Changes to an antibody Fv against a YafQ family toxin

The target is a bacterial type II toxin-antitoxin system YafQ family toxin.

Target sequence: MRKVSRTTQFKKDVKRIQKRGKRFDTFKSIIIQLAKGEKLSERFRDHALVGEYKGSRECHIEPDWLLIYELTDDEIVLVRTGSHADLFK

Starting Fv, numbered sequentially along each chain: VH: QVQLVQSGAEVKKPGASVKVSCKASGYTFTKGKMNWVRQAPGQGLEWMGWIYPKRGWTDYAQKVQGRVTMTADTSTSTAYMDLRSLRSDDTAVYYCARNKRGKPRTIIAVWGQGTTVTVSS VL: DIVMTQTPLSLSVTPGQPASISCKSSQSDDLLSFYPWLYWYLQKPGQPPQLLIYEVSKRASGVPDRFSGSGSGTDFTLKISRVEAEDVGIYYCMQDPLSLLTFGQGTKVEIK

This is the structural model for those sequences.
């Protein structure tokens, strides 16, 4: 099971999403599955990113709720989370 | 062999800034995080934050958030910790520390020798 | 964030006698605090900390087998079966949920 790390920006992103009243059950379940090295259900659309985010991955907690993460040798780094508008404006 | 060599002792006045360096050798510098931990005289260990040199990503302890900046220079395999608006209670030994290579789990097992920072009027 | 509490904060031990250090962690209300690992470090006088025990009970390379770790949940123990002069220093427990390194206050071990 990989150790989970989070960035300063990820913490800010989570606070923003919490203020919107979102429930975090699915969010937590996805992160646990990723840390265990399990494959996500296809509905979460987990995929590798390209360009400047090459080496990171993205999945969809909900259609407009994204999780950007990066796998290292023995860790998962939680990079960003939020809507498309939050992350890619 | 993994080694972390830190810059020398510093004496500062309140309100100044200090920048401590940590030069790494014996591993691929971009593979993993570098942690910073400090220890005030007669006190325990206090985590300050980490930097991931490959991406420049950081996380900082709440107590120093807003006053600390951690950076890395991948061309020299050197991590830096810059602490601003110094106060007397920032007097401490500052350590860099990282995981040991070759384990499937992250284990903080390699420490620098420490850098003494003294903040006095 | 969690809080790590060590007891005792100081021990004075006759050489060859056992020592035992307790570490208790608070429960975190963080969304992702579901698998914290427990570590023990020794800081000898004038030295940086060194790893003794990882993952509750596993000895780091080169650590003598007189050191043993145990525990589960929130309660953990480091035992030294026979204290030697080289064991003098300050012992810290640590957990790192979400890679936030959290140390106990330290336990100073001295030879009587």
């Amino acid at each position: 099971m990989r150790k989970v790390s989070r960035t300063t920006q990820f913490k800010k992103d989570v606070k923003r999403i919490q203020k919107r009243g979102k429930r975090f059950d699915t969010f937590k379940s996805i992160i646990i599955q990723l840390a265990k090295g399990e494959k996500l259900s296809e509905r979460f659309r987990d995929h590798a990113l390209v360009g400047e985010y090459k080496g990171s991955r993205e999945c969809h907690i909900e259609p407009d709720w994204l999780l950007i993460y990066e796998l290292t040798d023995d860790e998962i780094v939680l990079v960003r989370t939020g809507s498309h508008a939050d992350l890619f404006k | 062999q993994v080694q972390l060599v830190q810059s020398g002792a510093e004496v500062k006045k309140p309100g100044a800034s200090v920048k401590v360096s940590c030069k790494a050798s014996g591993y691929t510098f971009t593979k993993g995080k570098m942690n910073w931990v400090r220890q005030a005289p007669g006190q325990g260990l206090e985590w300050m934050g980490w930097i991931y040199p490959k991406r420049g990503w950081t996380d900082y302890a709440q107590k120093v958030q807003g006053r600390v900046t951690m950076t890395a220079d991948t061309s020299t395999s050197t991590a830096y910790m810059d602490l601003r608006s110094l106060r007397s209670d920032d007097t401490a030994v500052y350590y860099c520390a990282r995981n040991k290579r070759g384990k499937p789990r992250t284990i903080i097992a390699v420490w620098g020798q420490g850098t003494t920072v003294t903040v006095s009027s | 964030d969690i809080v790590m509490t060590q007891t005792p904060l100081s021990l004075s031990v006759t050489p060859g006698q056992p020592a035992s250090i307790s570490c208790k962690s608070s429960q975190s209300d963080d969304l992702l605090s579901f698998y914290p690992w427990l570590y023990w470090y020794l800081q000898k006088p004038g030295q940086p900390p060194q790893l003794l025990i990882y993952e509750v009970s596993k000895r780091a390379s080169g650590v003598p087998d007189r050191f043993s770790g145990s525990g589960s949940g929130t309660d953990f123990t480091l035992k030294i079966s026979r204290v030697e002069a080289e064991d003098v220093g300050i012992y810290y427990c640590m957990q790192d949920p979400l890679s936030l390194l959290t140390f106990g206050q330290g336990t100073k071990v001295e030879i009587k």

All structures and shifts in binding described here are computed, and none is confirmed by measurement.

Trial 1 makes heavy Lys33Val in CDR-H1 and heavy Arg55His in CDR-H2, and is predicted to bind worse than its parent, the starting design. Valine gives up the lysine's salt bridge to target Glu75 and hydrogen bond to target Ser5. Histidine hydrogen-bonds to target Glu70, but lacks the arginine's salt bridge there and its bonds to the target's Glu52, Lys54 and Ser56. This acidic patch probably prefers long, positive side chains.

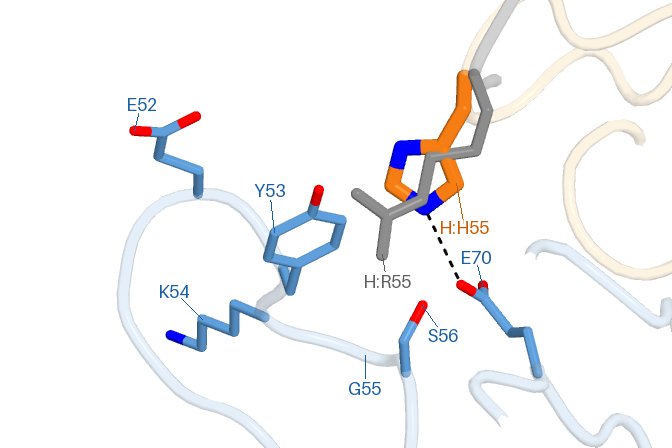
Heavy Arg55His near target Glu52, Lys54, Ser56 and Glu70, with the old side chain gray, the new one orange and target residues blue. Here and below, any dashes link polar atoms that lie close in one sampled model; only those that persist from model to model count as bonds in the text.

Trial 2, heavy Lys33Leu with heavy Arg55Tyr, comes out behind in the prediction. Leucine rests against target Glu75 and Val77, and tyrosine hydrogen-bonds to target Glu70 and the Lys54 backbone. These neutral contacts apparently cannot replace the lost salt bridges.

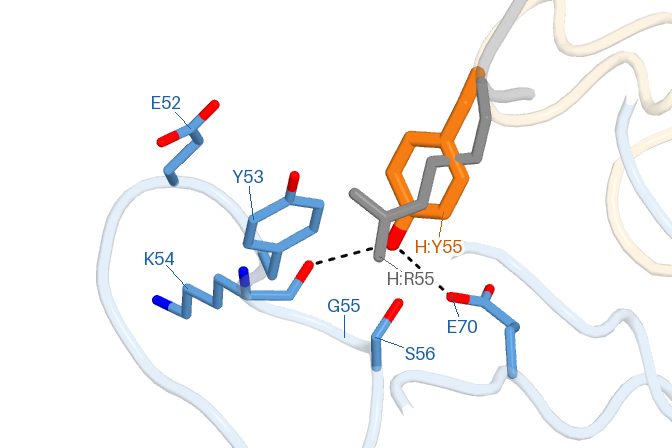
Heavy Arg55Tyr near target Lys54, Ser56 and Glu70.

Trial 3 pairs heavy Thr58Asn in CDR-H2 with light Asp30Tyr in CDR-L1 and is inferior by the score. Asparagine keeps the backbone bonds to target Thr8 and adds a side-chain bond. Tyrosine leans on target Lys28 but forfeits the aspartate's salt bridge to target Arg6, the likelier cost.

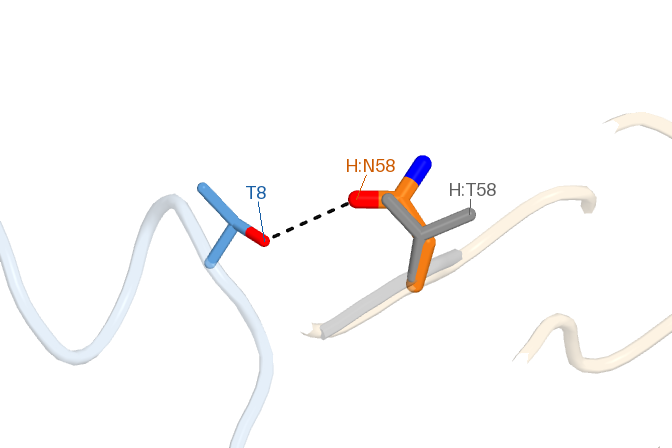
Heavy Thr58Asn beside target Thr8.

Trial 4, heavy Arg105Asn in CDR-H3 with light Ser99Ile in CDR-L3, is strongly disfavored by the calculation. No reliable complex emerges. In the parent, the arginine only grazes target Asp74, while the serine hydrogen-bonds to target Val4 and Ser5, where a branched isoleucine may fit poorly.

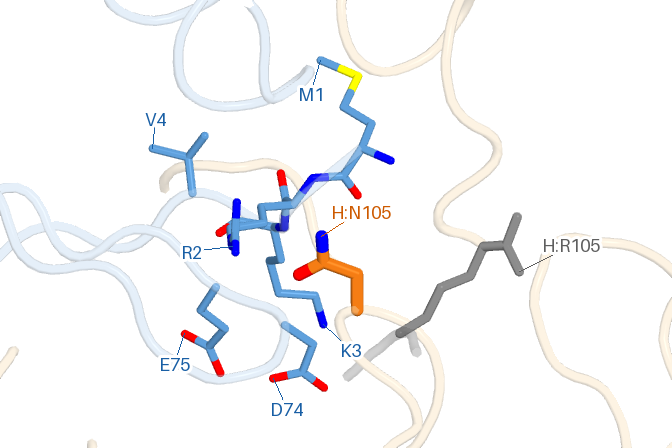
Heavy Arg105Asn, overlaid on the parent's pose, near target Lys3, Asp74 and Glu75.

Trial 5 combines light Leu32Trp in CDR-L1 with light Ser99Ile and is predicted to weaken binding. Tryptophan trades contact with target Ile31 for target Arg6, Phe10, Val14 and Phe27. Isoleucine touches target Val4 and Arg6 but loses the serine's hydrogen bonds, including the backbone pairing with Val4. The extra packing seems not to compensate.

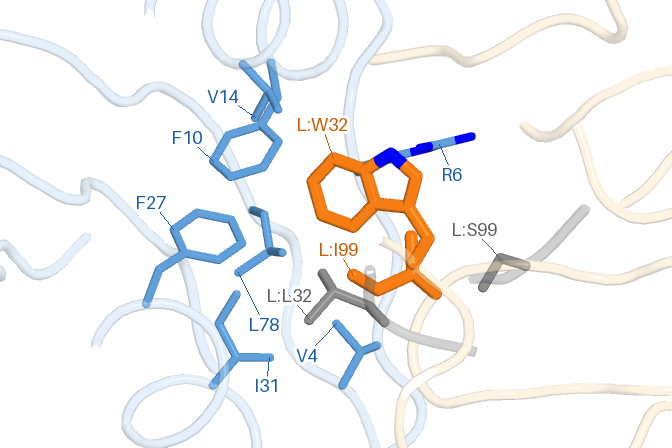
Light Leu32Trp and Ser99Ile among target Val4, Arg6, Phe10, Val14, Phe27 and Ile31.

Trial 6 makes heavy Tyr52Arg, heavy Thr106Ile and light Phe34Leu, and comes out behind in the prediction. In CDR-H2, arginine exchanges a hydrogen bond to target Glu70 for a salt bridge to target Glu75, while heavy Lys54 loses its bridge to Glu70. In CDR-H3, isoleucine lets go of target Lys3. The CDR-L1 leucine still meets target Met1 and Ile32, so the heavy changes are the likelier cause.

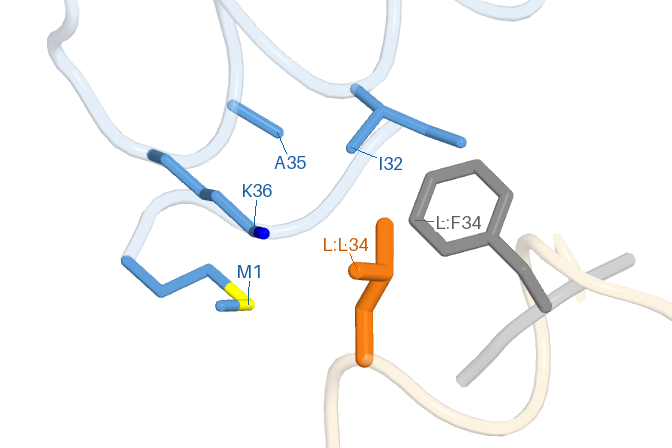
Light Phe34Leu near target Met1 and Ile32, with the parent overlaid on the new pose.

Trial 7, heavy Thr58Val with light Ser99Gly, is about level by the score, so the parent stays. Valine retains the backbone pairing with target Thr8, and glycine that with target Val4. The serine's side-chain bonds disappear, suggesting that the main chain does the essential work here.

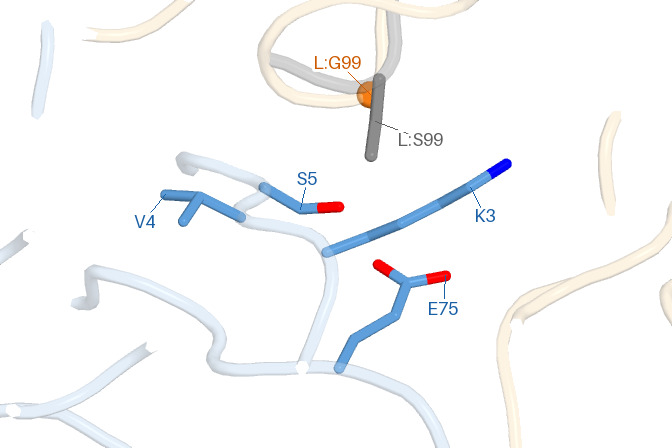
Light Ser99Gly beside target Val4 and Ser5.

Trial 8 makes heavy Thr58Leu and light Ser99Asp, and is predicted to bind far worse. The Fv cannot be placed with confidence. Aspartate may be hard to bury against the target strand at Val4 and Ser5, with acidic Glu75 nearby, but its effect is not separated from the leucine's.

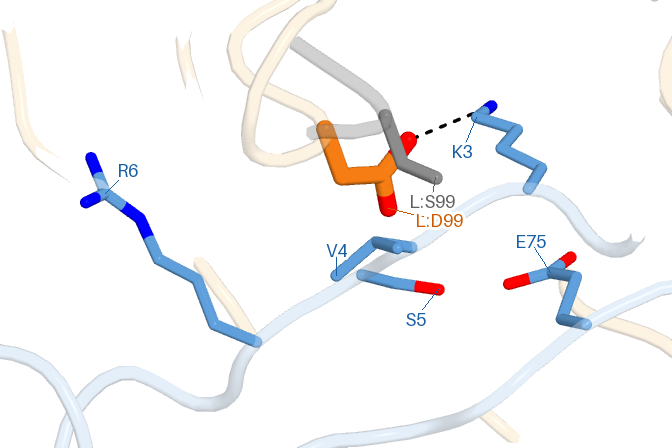
Light Ser99Asp near target Val4, Ser5 and Glu75.

Trial 9 brings together heavy Thr106Ile, light Leu31Tyr and light Asp96Ser, and falls far behind in the prediction. Its pose is uncertain. In the parent, the threonine and the CDR-L3 aspartate both hold target Lys3, while the CDR-L1 leucine lies against target Phe24. Serine cannot supply the aspartate's salt bridge, which plausibly contributes.

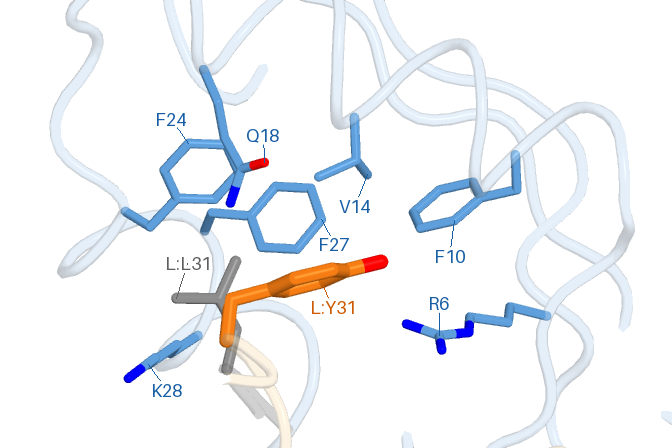
Light Leu31Tyr near target Phe24, Phe27 and Lys28.

Trial 10 makes heavy Trp57Phe, light Ser33Gly and light Ser99Gly, and is favored by the calculation, becoming the parent. The smaller CDR-H2 ring still covers target Thr7, Glu70 and Val79, and nearby heavy Arg55 gains a bond to the backbone of target Tyr53. Light position 33 has no stable contact before or after, and light Gly99 only brushes target Val4 and Ser5. CDR-H2 may settle better, though no single change can be credited.

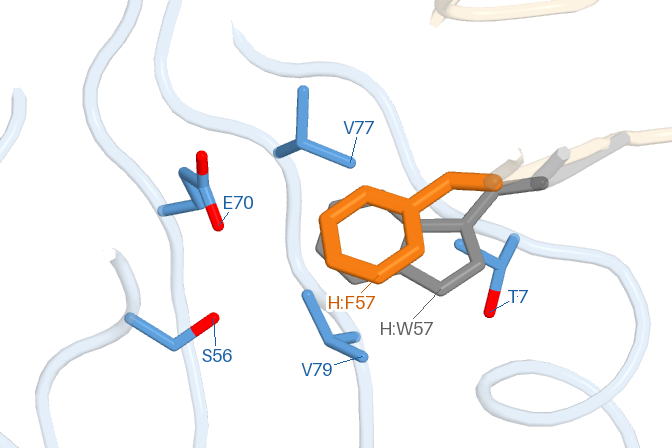
Heavy Trp57Phe against target Thr7, Glu70, Val77 and Val79.

Trial 11, heavy Thr58Val with light Phe34Leu, is predicted to strengthen binding, and both changes carry forward. Valine preserves the backbone pairing with target Thr8. Leucine touches only target Met1, where phenylalanine also reached target Val4, Ile32 and Ala35, and heavy Trp50 gains contact with target Ser5. These contacts do not clearly explain the gain.

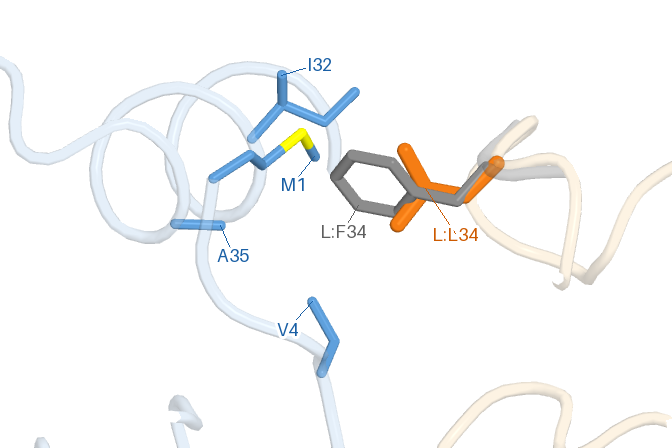
Light Phe34Leu near target Met1, Val4, Ile32 and Ala35.

Trial 12 makes heavy Lys33Arg, heavy Asp59Asn and light Asp96Tyr, and is markedly inferior by the score. Arginine keeps the lysine's polar links to target Ser5 and Glu75. The CDR-H2 asparagine, however, loses the salt bridge to target Lys11, and tyrosine loses the one to target Lys3. Light Gly99 also loses the backbone bond it makes to target Val4 in the parent. Removing the acidic partners of those lysines is the probable cost.

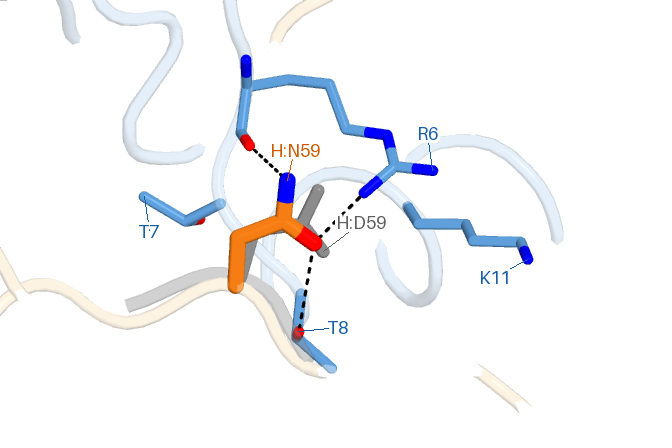
Heavy Asp59Asn near target Arg6, Thr7, Thr8 and Lys11.

Trial 13, heavy Lys33Glu with heavy Thr106Asp, is predicted to weaken binding greatly. There is no dependable pose, but in the parent these positions face target Glu75 and Asp74, respectively. Placing acid against acid likely brings repulsion as well as breaking the lysine's salt bridge.

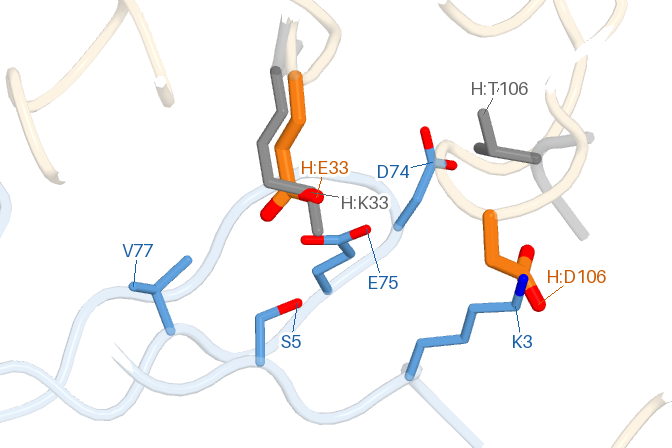
Heavy Lys33Glu and Thr106Asp, overlaid on the parent's pose, near target Ser5, Asp74 and Glu75.

Trial 14 makes light Trp37Tyr in CDR-L1 and light Leu100Ser in CDR-L3, comes out ahead in the prediction and becomes the parent. Neither position holds the target steadily, before or after. In the heavy framework, the Tyr60 backbone gains a hydrogen bond to target Lys11, and Gln65 meets target Thr8. The benefit may be indirect, with smaller side chains letting the Fv sit differently.

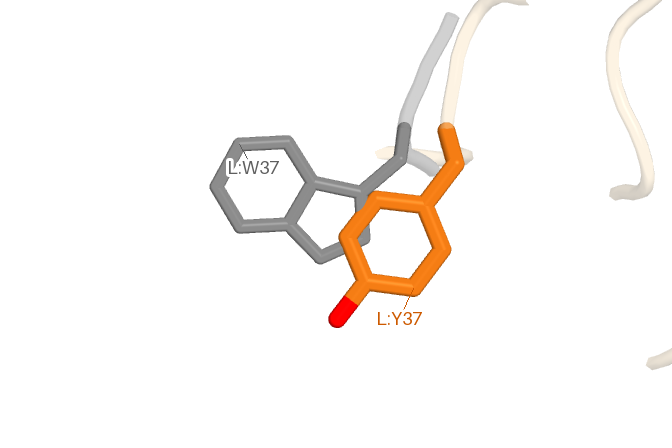
Light Trp37Tyr, with no target residue close enough to draw.

Trial 15 combines heavy Val58Asn, heavy Asp59Trp and light Gly99Ser, and the calculation strongly disfavors it. The bound arrangement is unresolved. Bulky, neutral tryptophan cannot reproduce the aspartate's salt bridge to target Lys11 and may crowd target Thr7 and Thr8. It is the main suspect, since the asparagine and serine each appear in earlier, well-defined complexes.

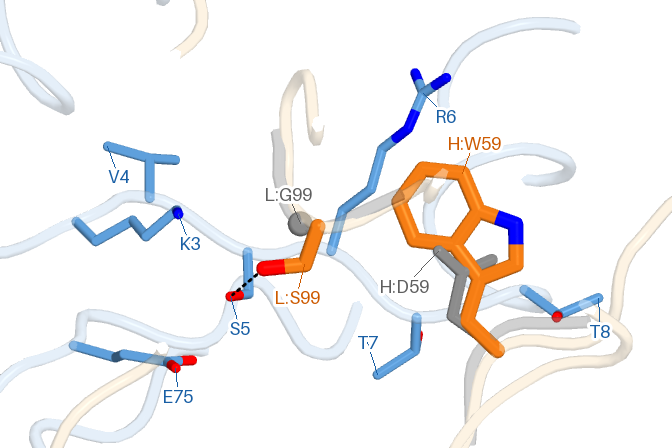
Heavy Asp59Trp and light Gly99Ser along target Lys3 to Thr8.

Trial 16 makes heavy Tyr52Trp, heavy Val58Leu and light Leu98Thr, and is predicted to bind worse. Tryptophan extends the packing from target Thr72 to Glu70 and Val77, and leucine keeps the backbone bond to target Thr8. The CDR-L3 threonine gains a hydrogen bond to target Arg6 but leaves target Val4. Losing that nonpolar contact, along with heavy Lys31's salt bridge to target Asp73, may outweigh the gains.

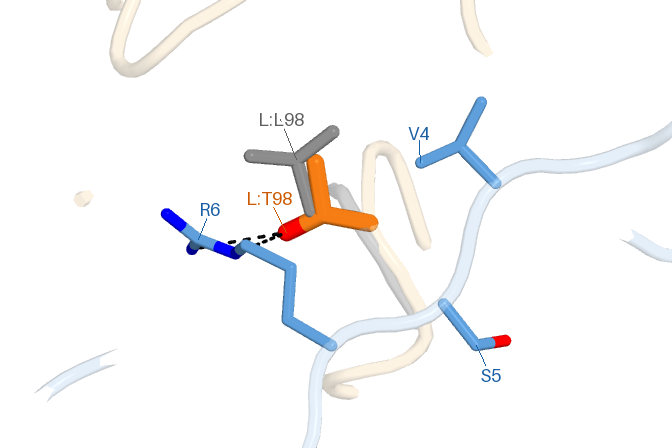
Light Leu98Thr beside target Val4, Ser5 and Arg6.

The best design comes from trial 14 and is predicted to bind far better than the start, with a confidently modelled interface. It carries heavy Trp57Phe and Thr58Val, and light Ser33Gly, Phe34Leu, Trp37Tyr, Ser99Gly and Leu100Ser.

Final sequence: VH: QVQLVQSGAEVKKPGASVKVSCKASGYTFTKGKMNWVRQAPGQGLEWMGWIYPKRGFVDYAQKVQGRVTMTADTSTSTAYMDLRSLRSDDTAVYYCARNKRGKPRTIIAVWGQGTTVTVSS VL: DIVMTQTPLSLSVTPGQPASISCKSSQSDDLLGLYPYLYWYLQKPGQPPQLLIYEVSKRASGVPDRFSGSGSGTDFTLKISRVEAEDVGIYYCMQDPLGSLTFGQGTKVEIK

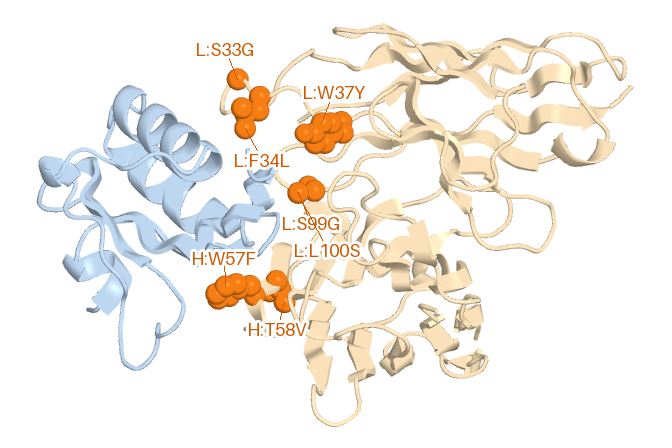
The whole final complex, with the target pale blue, the binder pale orange and side chains that differ from the start as orange spheres.

The predictions favor matched charges, although every trial groups changes, so preferences at single positions are inferences. Long, positive side chains at heavy 33 and 55 meet target Glu75 and Glu70, while aspartates at heavy 59 and light 96 meet target Lys11 and Lys3. Backbone bonds join heavy 58 to target Thr8 and light 99 to target Val4, with valine and glycine sufficient there. Moderately sized nonpolar groups complete the fit: heavy Phe57 over target Val77 and Val79, and light Leu32, Leu34 and Leu98 around target Met1, Val4 and Ile31. The calculations disfavor designs that neutralize or reverse the paired charges, put isoleucine or aspartate at light 99, or add bulk at the expense of salt bridges and backbone bonds.